Researcher: The target is the flavin reductase (DIM6/NTAB) family NADH-FMN oxidoreductase RutF, from Microbacteriaceae.

Target sequence: MESDDIVIASHPESVIQEGADVTQGISPTELRNAMRHWVTGVTVITTSHEGNPVGMVSNSFTSVSLEPPLVSWCVDLRSTSYDAWSKTDNFAVHVLDHEQKNLVASFAQRGGEKFEGITWHSGVHQSPILDDATFSLECEVWSRLTAGDHLILIGRVIASTQPEVFIPLTNHALYS

Starting minibinder: SSFEEVMDDFIALMMMIAQDFDDDGWEEILDKIKKIKPKLKEVMKNSTNPDDIERIKKFLKILRNQEKEIREELEERRR

Computed backbone of the complex, before any changes:
């Protein structure tokens, strides 16, 4: 996959006349409901910003390319940590196993102290590496693309720590 | 609900909380928090594993804080 071959799908900014539902696409609620059927892993993604650790959960992590070794994930433009993600040169991806539900609770919370009680060390490019992580990818930012209400970050993987045995934590809610 | 089912529901709910929603979406999340709390308490009561009990206590504390944060966000948006 060529990292430079971003397909620019022009999203029309035009005003849609009443009665043309197909031209607007589906609603955000409809898309969110549809995507509940899609099973993902769960990641915690970290960076350093102005000397402080920054982290958040993501279920948008995916592979992009083998040569060069690229991965991607998305952050909401409204995230309270958006400024850090828009400026950082590096990030670390922690792919969670089924025993790491506490990390989801910590990093998914709003308004709390995400790193409280969590030990970490600086990686090769200074992004925090969570000490409990068994599966991590250290990335330098390859490119960024604004896509609707999210920023897509593409990272080039420069180092990895991989477990011998891995039972992934998954995100799949069938409760509604 | 089994212990594993409740844990899966908790993970999915926390992943939803990490996103951003309109007011109706946040009200739905508040309802889901209200519904999962008694499920967490039930599986905690039935558990004999001290580590699981302590983990669920943490989860309940976090959910209580998230309810507060979400209600404050909704109140701010109405201003």

Modeller: All structures and binding effects here are predicted rather than measured, and may be mistaken.

Researcher: What does I17D do in the binder's first helix?

Modeller: Predicted binding is far weaker than for the starting design. Binder I17 rests against target R110 and forms a backbone hydrogen bond with it, whereas aspartate holds no lasting contact. A short, charged side chain probably cannot replace isoleucine against the arginine's hydrocarbon stem, despite the opposite charges.

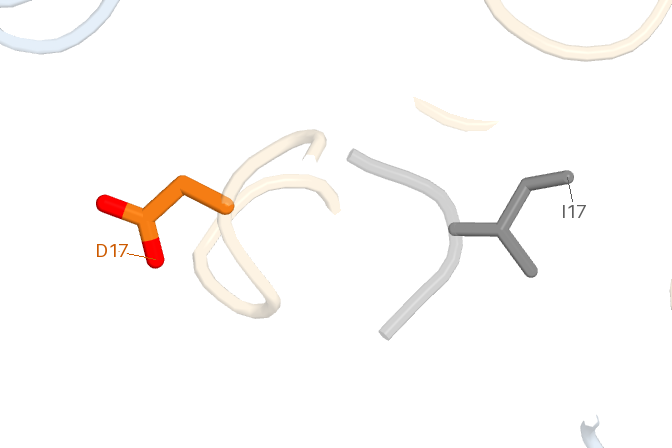
I17D is shown with the old binder overlaid on the new pose, old side chain gray and new orange; target residues, blue in close-ups, are too distant to appear. Each close-up shows one of several predicted models, with close polar atoms joined by dashes; the discussion ignores those that don't recur across predictions.

Researcher: And E72D+E73D, in helix 3?

Modeller: That candidate scores about level with the start, which stays in place. Binder position 72 has no stable contact either way, and shortening E73 removes its salt bridge to target R110. That bridge appears to contribute little.

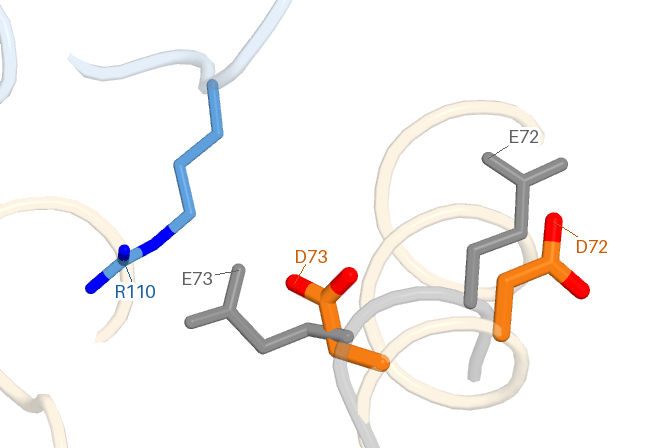
E72D+E73D is shown with target R110.

Researcher: How does R55N fare, in the same helix?

Modeller: It is predicted to bind better and becomes the best design so far. The binder's arginine only grazes target E99 and N102, and asparagine grazes just N102. The salt bridge from binder E73 to target R110 also disappears. These contacts do not explain the gain.

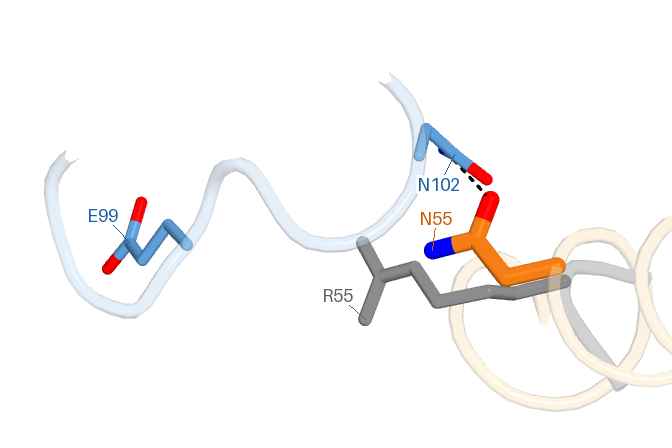
R55N appears beside target E99 and N102.

Researcher: With N55 carried forward, what about K39E+F59L?

Modeller: The pair scores far below the best design so far. Binder position 39, in helix 2, has no lasting target contact before or after. In helix 3, F59 lies against target K101, N102 and A105, while leucine only brushes A105. Losing the ring is a plausible cause, though this pair cannot separate the mutations.

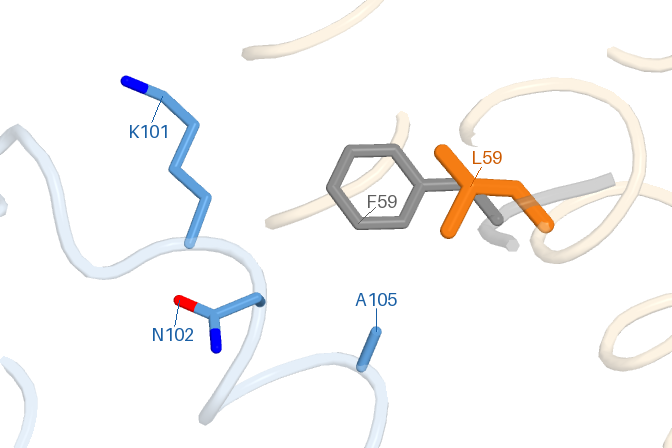
F59L is shown with target K101, N102 and A105.

Researcher: What happens with N55Y?

Modeller: Predicted binding is weaker, so asparagine stays. Tyrosine sits more fully against target N102, but binder K32 loses its contact with target Y175. More contact at one position need not improve the whole interface.

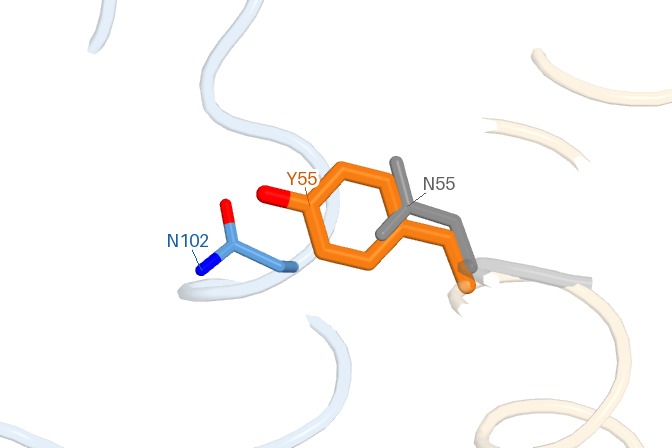
N55Y is drawn next to target N102.

Researcher: And F59Y+N65Q, both in helix 3?

Modeller: Predicted binding is essentially unchanged, and the pair is not kept. Binder Y59 gives up target K101 but stays against N102 and A105, adding a hydrogen bond to N102. Binder Q65 skims the target loop from Q109 to G112, where N65 has no stable contact. Tyrosine may be tolerated because it preserves the aromatic ring.

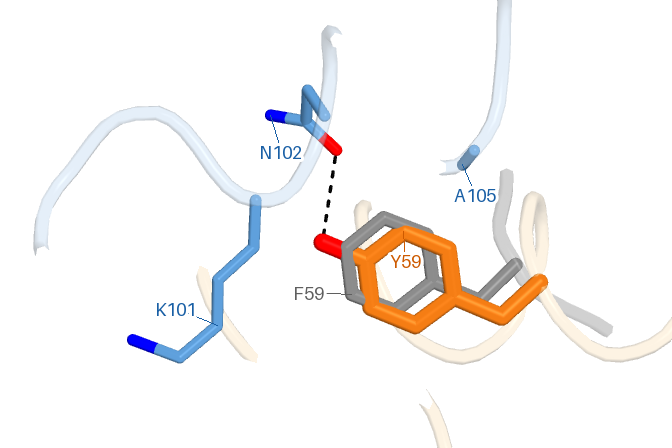
F59Y appears with target K101, N102 and A105.

Researcher: How does I11L+D20G compare?

Modeller: It is predicted to bind far worse. In helix 1, binder I11 meets target K101, V104 and L169, while leucine retains only V104. In the following loop, glycine removes binder D20's packing and salt bridge with target R78, leaving a faint touch on R110. Altered shape, lost charge pairing and a looser loop could each contribute.

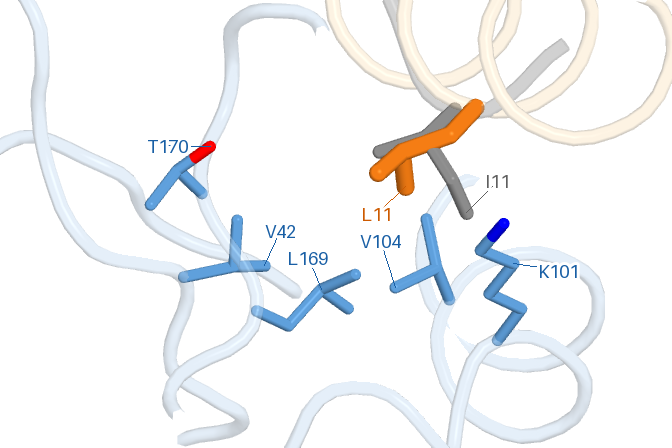
I11L is shown among target V42, K101, V104, L169 and T170.

Researcher: What comes of D8I+N55A?

Modeller: This candidate scores far below the best design so far. Binder position 8, in helix 1, trades a light touch on target H172 for light touches on K101, A173 and L174, and binder A55 no longer reaches target N102. Helix 1 contacts also rearrange: binder I11 gains target A105 and L174 but loses L169, and binder M7 loses target K101. The helix may sit less well, but neither mutation can be singled out.

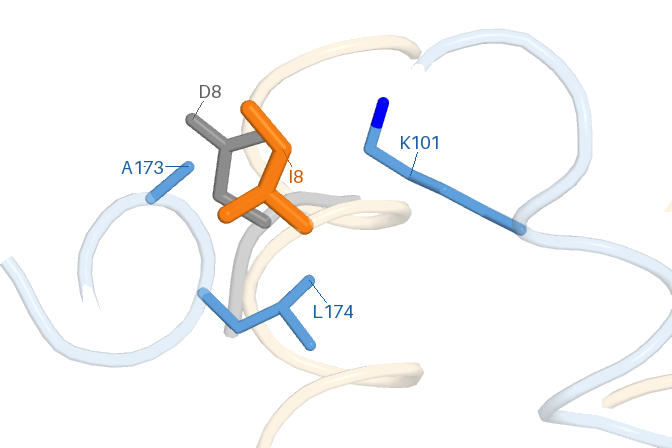
D8I is shown with target K101, A173 and L174, the old binder overlaid on the new pose.

Researcher: What about W26L, in helix 2?

Modeller: It is predicted to bind about as well, and is not adopted. Tryptophan leans on target R110, which leucine hardly reaches. Salt bridges appear from binder D22 to target R32 and from binder E73 to target R110, perhaps offsetting the lost packing.

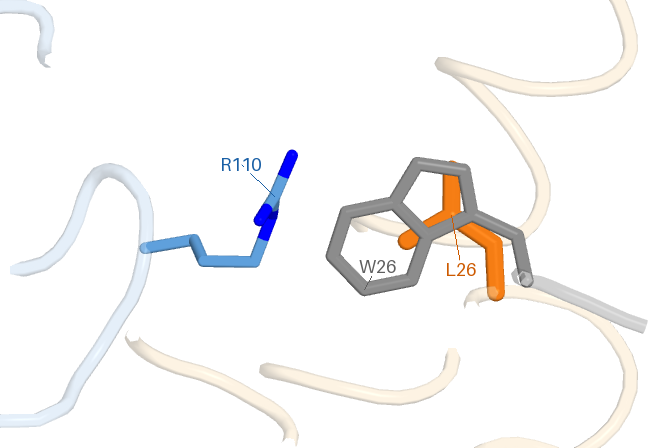
W26L is drawn beside target R110.

Researcher: And I17S+I62L?

Modeller: Predicted binding is much weaker. Binder S17 keeps the backbone hydrogen bond to target R110 but loses the packing against it. In helix 3, position 62 contacts target A105 with either side chain. Together with I17D, this suggests that position 17 needs nonpolar bulk, although I62L may share the cost.

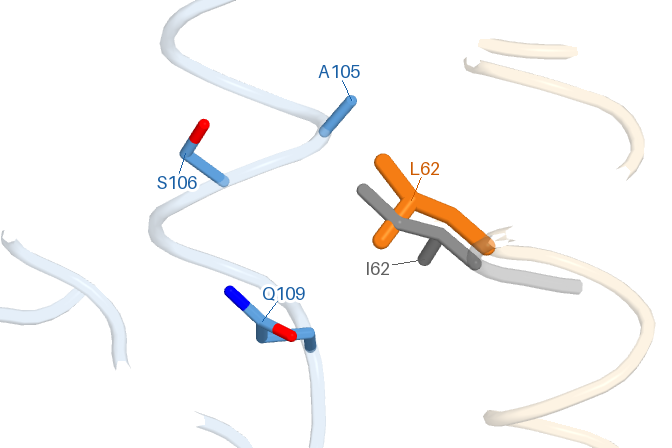
I62L appears with target A105, S106 and Q109.

Researcher: What does F59L do alone?

Modeller: It scores far below the best design so far, so a large loss does not require K39E. The ring's contacts with target K101, N102 and A105 again shrink to a glancing one with A105. Binder I11 also loses target L169, and binder M15 loses target S58 and N171. The ring may help seat helix 1 as well as covering its own patch.

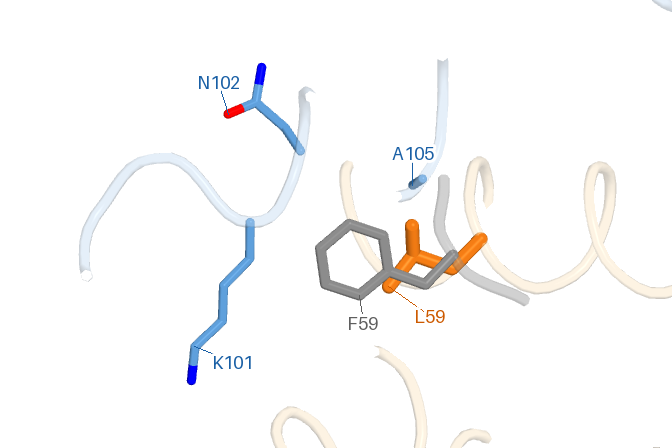
F59L is drawn against target K101, N102 and A105.

Researcher: How about F21Q, in the loop after helix 1?

Modeller: There is little change in predicted binding, and F21 stays. Phenylalanine lies against target R32, which glutamine only brushes, and binder Q19 loses its backbone hydrogen bond to target R110. Unlike the ring at 59, this one seems dispensable.

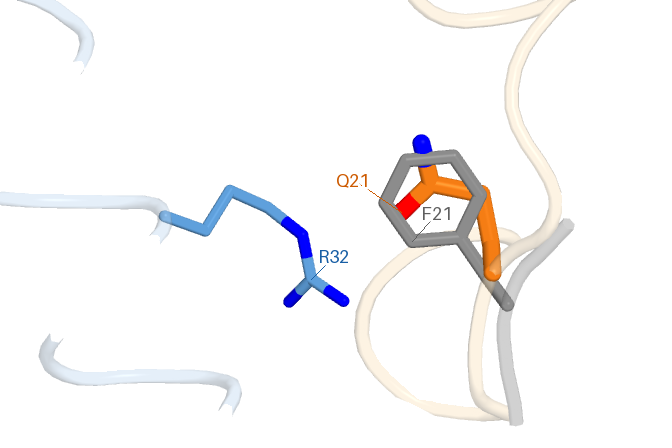
F21Q is shown beside target R32.

Researcher: And Q19S, in that same loop?

Modeller: It scores about the same and is not carried forward. Binder Q19's backbone hydrogen bond to target R110 gives way to a marginal contact between serine and target D76. As with F21Q, losing that bond appears to cost little.

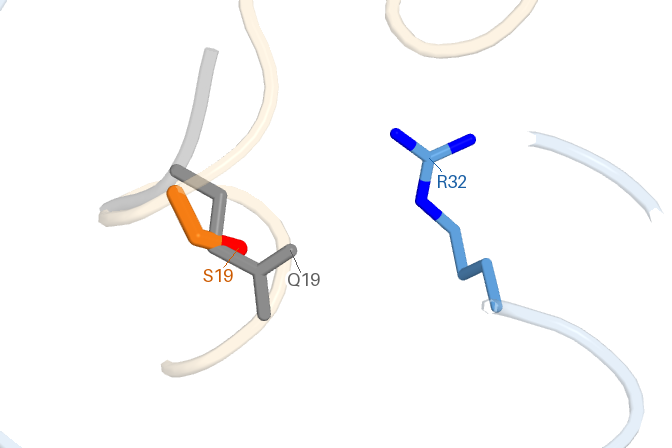
Q19S appears with target R32.

Researcher: What is the result of A12L+N55A?

Modeller: The candidate is predicted to bind much worse. Binder A12, in helix 1, nestles against target A173, but leucine finds no stable contact, perhaps because it is too large to fit there. Binder A55 loses the light touch on target N102, and binder I11 loses target L169. Both candidates containing N55A fare badly, so the blame cannot go to A12L alone.

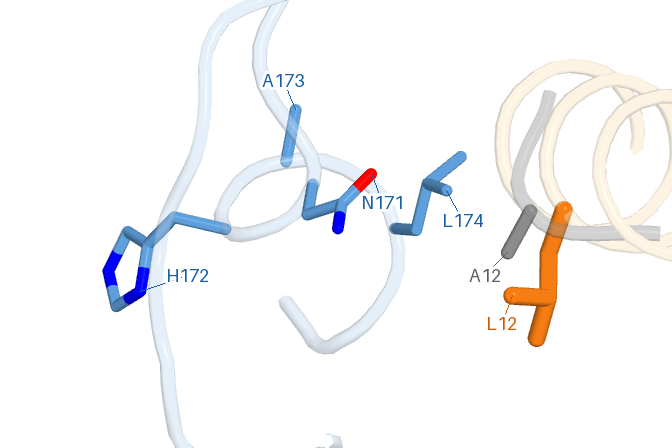
A12L is shown with target N171, H172, A173 and L174.

Researcher: How does I11M do?

Modeller: Predicted binding is weaker. Methionine keeps target K101 and V104 but misses L169, and binder M15 loses target S58 and N171. The candidate with leucine at 11 loses these contacts too, which suggests that isoleucine's branching near the backbone suits this site in a way that hydrophobicity alone does not.

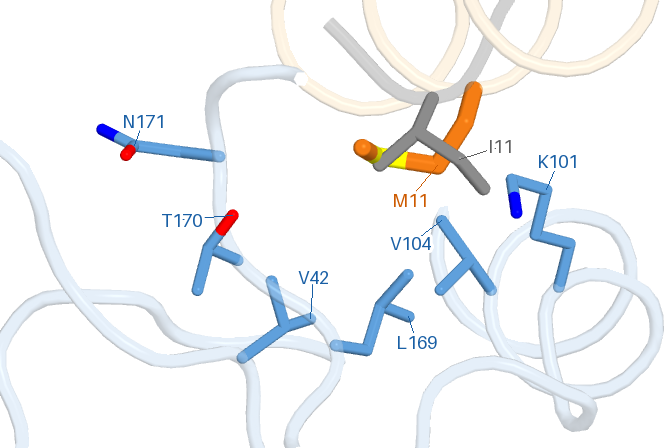
I11M is drawn among target V42, K101, V104, L169, T170 and N171.

Researcher: What about D8N+K58F?

Modeller: It scores above the best design so far and replaces it. Binder N8 drops aspartate's faint contact with target H172. In helix 3, where K58 has no lasting contact, F58 settles against target N102 and A105, while binder I62 moves from target A105 to Q109. A second ring beside F59 plausibly covers more of the target helix, but removing the charge at 8 may also help.

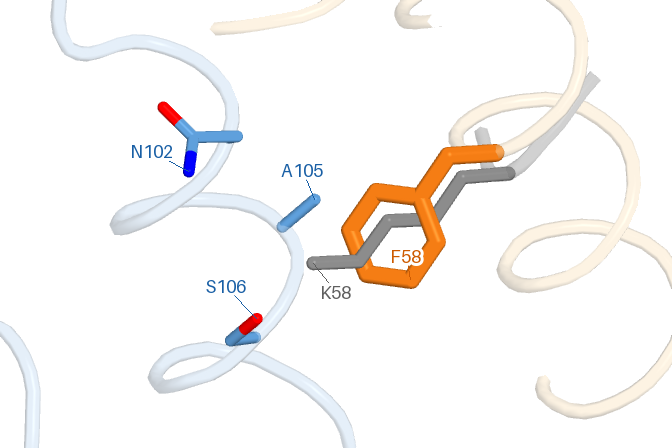
K58F appears with target N102, A105 and S106.

Researcher: On that design, what does M7E+K35I do?

Modeller: It is predicted to bind far worse and is not kept. Binder position 7, in helix 1, still touches target K101, but glutamate forms no salt bridge with it. Position 35, in helix 2, has no stable target contact either way. Although binder N8 gains a hydrogen bond to target K101, binder I11, A12 and M14 lose target L169, A173 and A105, respectively. Helix 1 may shift, and either mutation could be responsible.

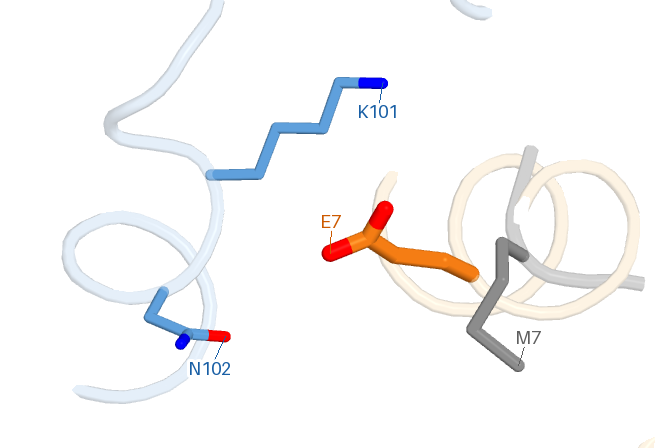
M7E is shown with target K101 and N102, the old binder overlaid on the new pose.

Researcher: Which design is best overall?

Modeller: The one carrying D8N+R55N+K58F. It is predicted to bind better than the start, and its interface is modelled with confidence.

Final sequence: SSFEEVMNDFIALMMMIAQDFDDDGWEEILDKIKKIKPKLKEVMKNSTNPDDIENIKFFLKILRNQEKEIREELEERRR

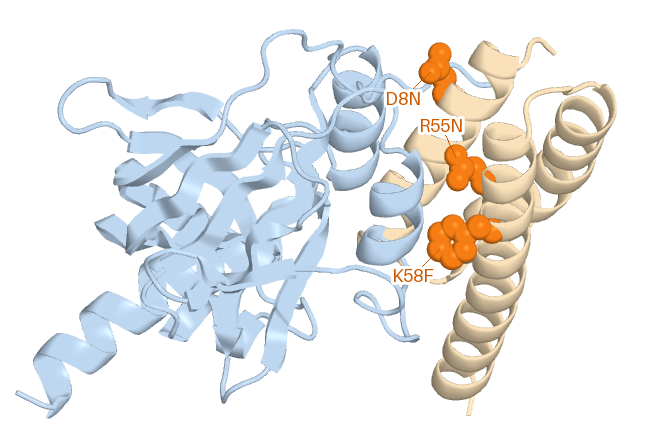
The whole final complex shows the target in pale blue and the binder in pale orange, with side chains that differ from the start as orange spheres.

Researcher: So what does this target want from a binder?

Modeller: The predictions favor closely fitting nonpolar side chains on binder helices 1 and 3. In helix 1, that means isoleucine at 11 against target K101, V104 and L169, and isoleucine at 17 against target R110. Binder M15 reaches target V42, V57, S58, N59 and N171, though no mutation tests it.

In helix 3, they favor an aromatic ring at 59 over target N102 and A105, and asparagine at 55 over arginine or tyrosine. Phenylalanine at 58 is favored together with asparagine at 8. Binder M7, A12 and D20 look worth keeping, although that evidence comes only from paired mutations. Binder positions 19, 21, 26, 72 and 73 tolerate the replacements tried.

The predictions argue against leucine at 59, methionine at 11 and short polar side chains at 17. They also caution against trading nonpolar packing for an acidic group simply because a target lysine or arginine is nearby.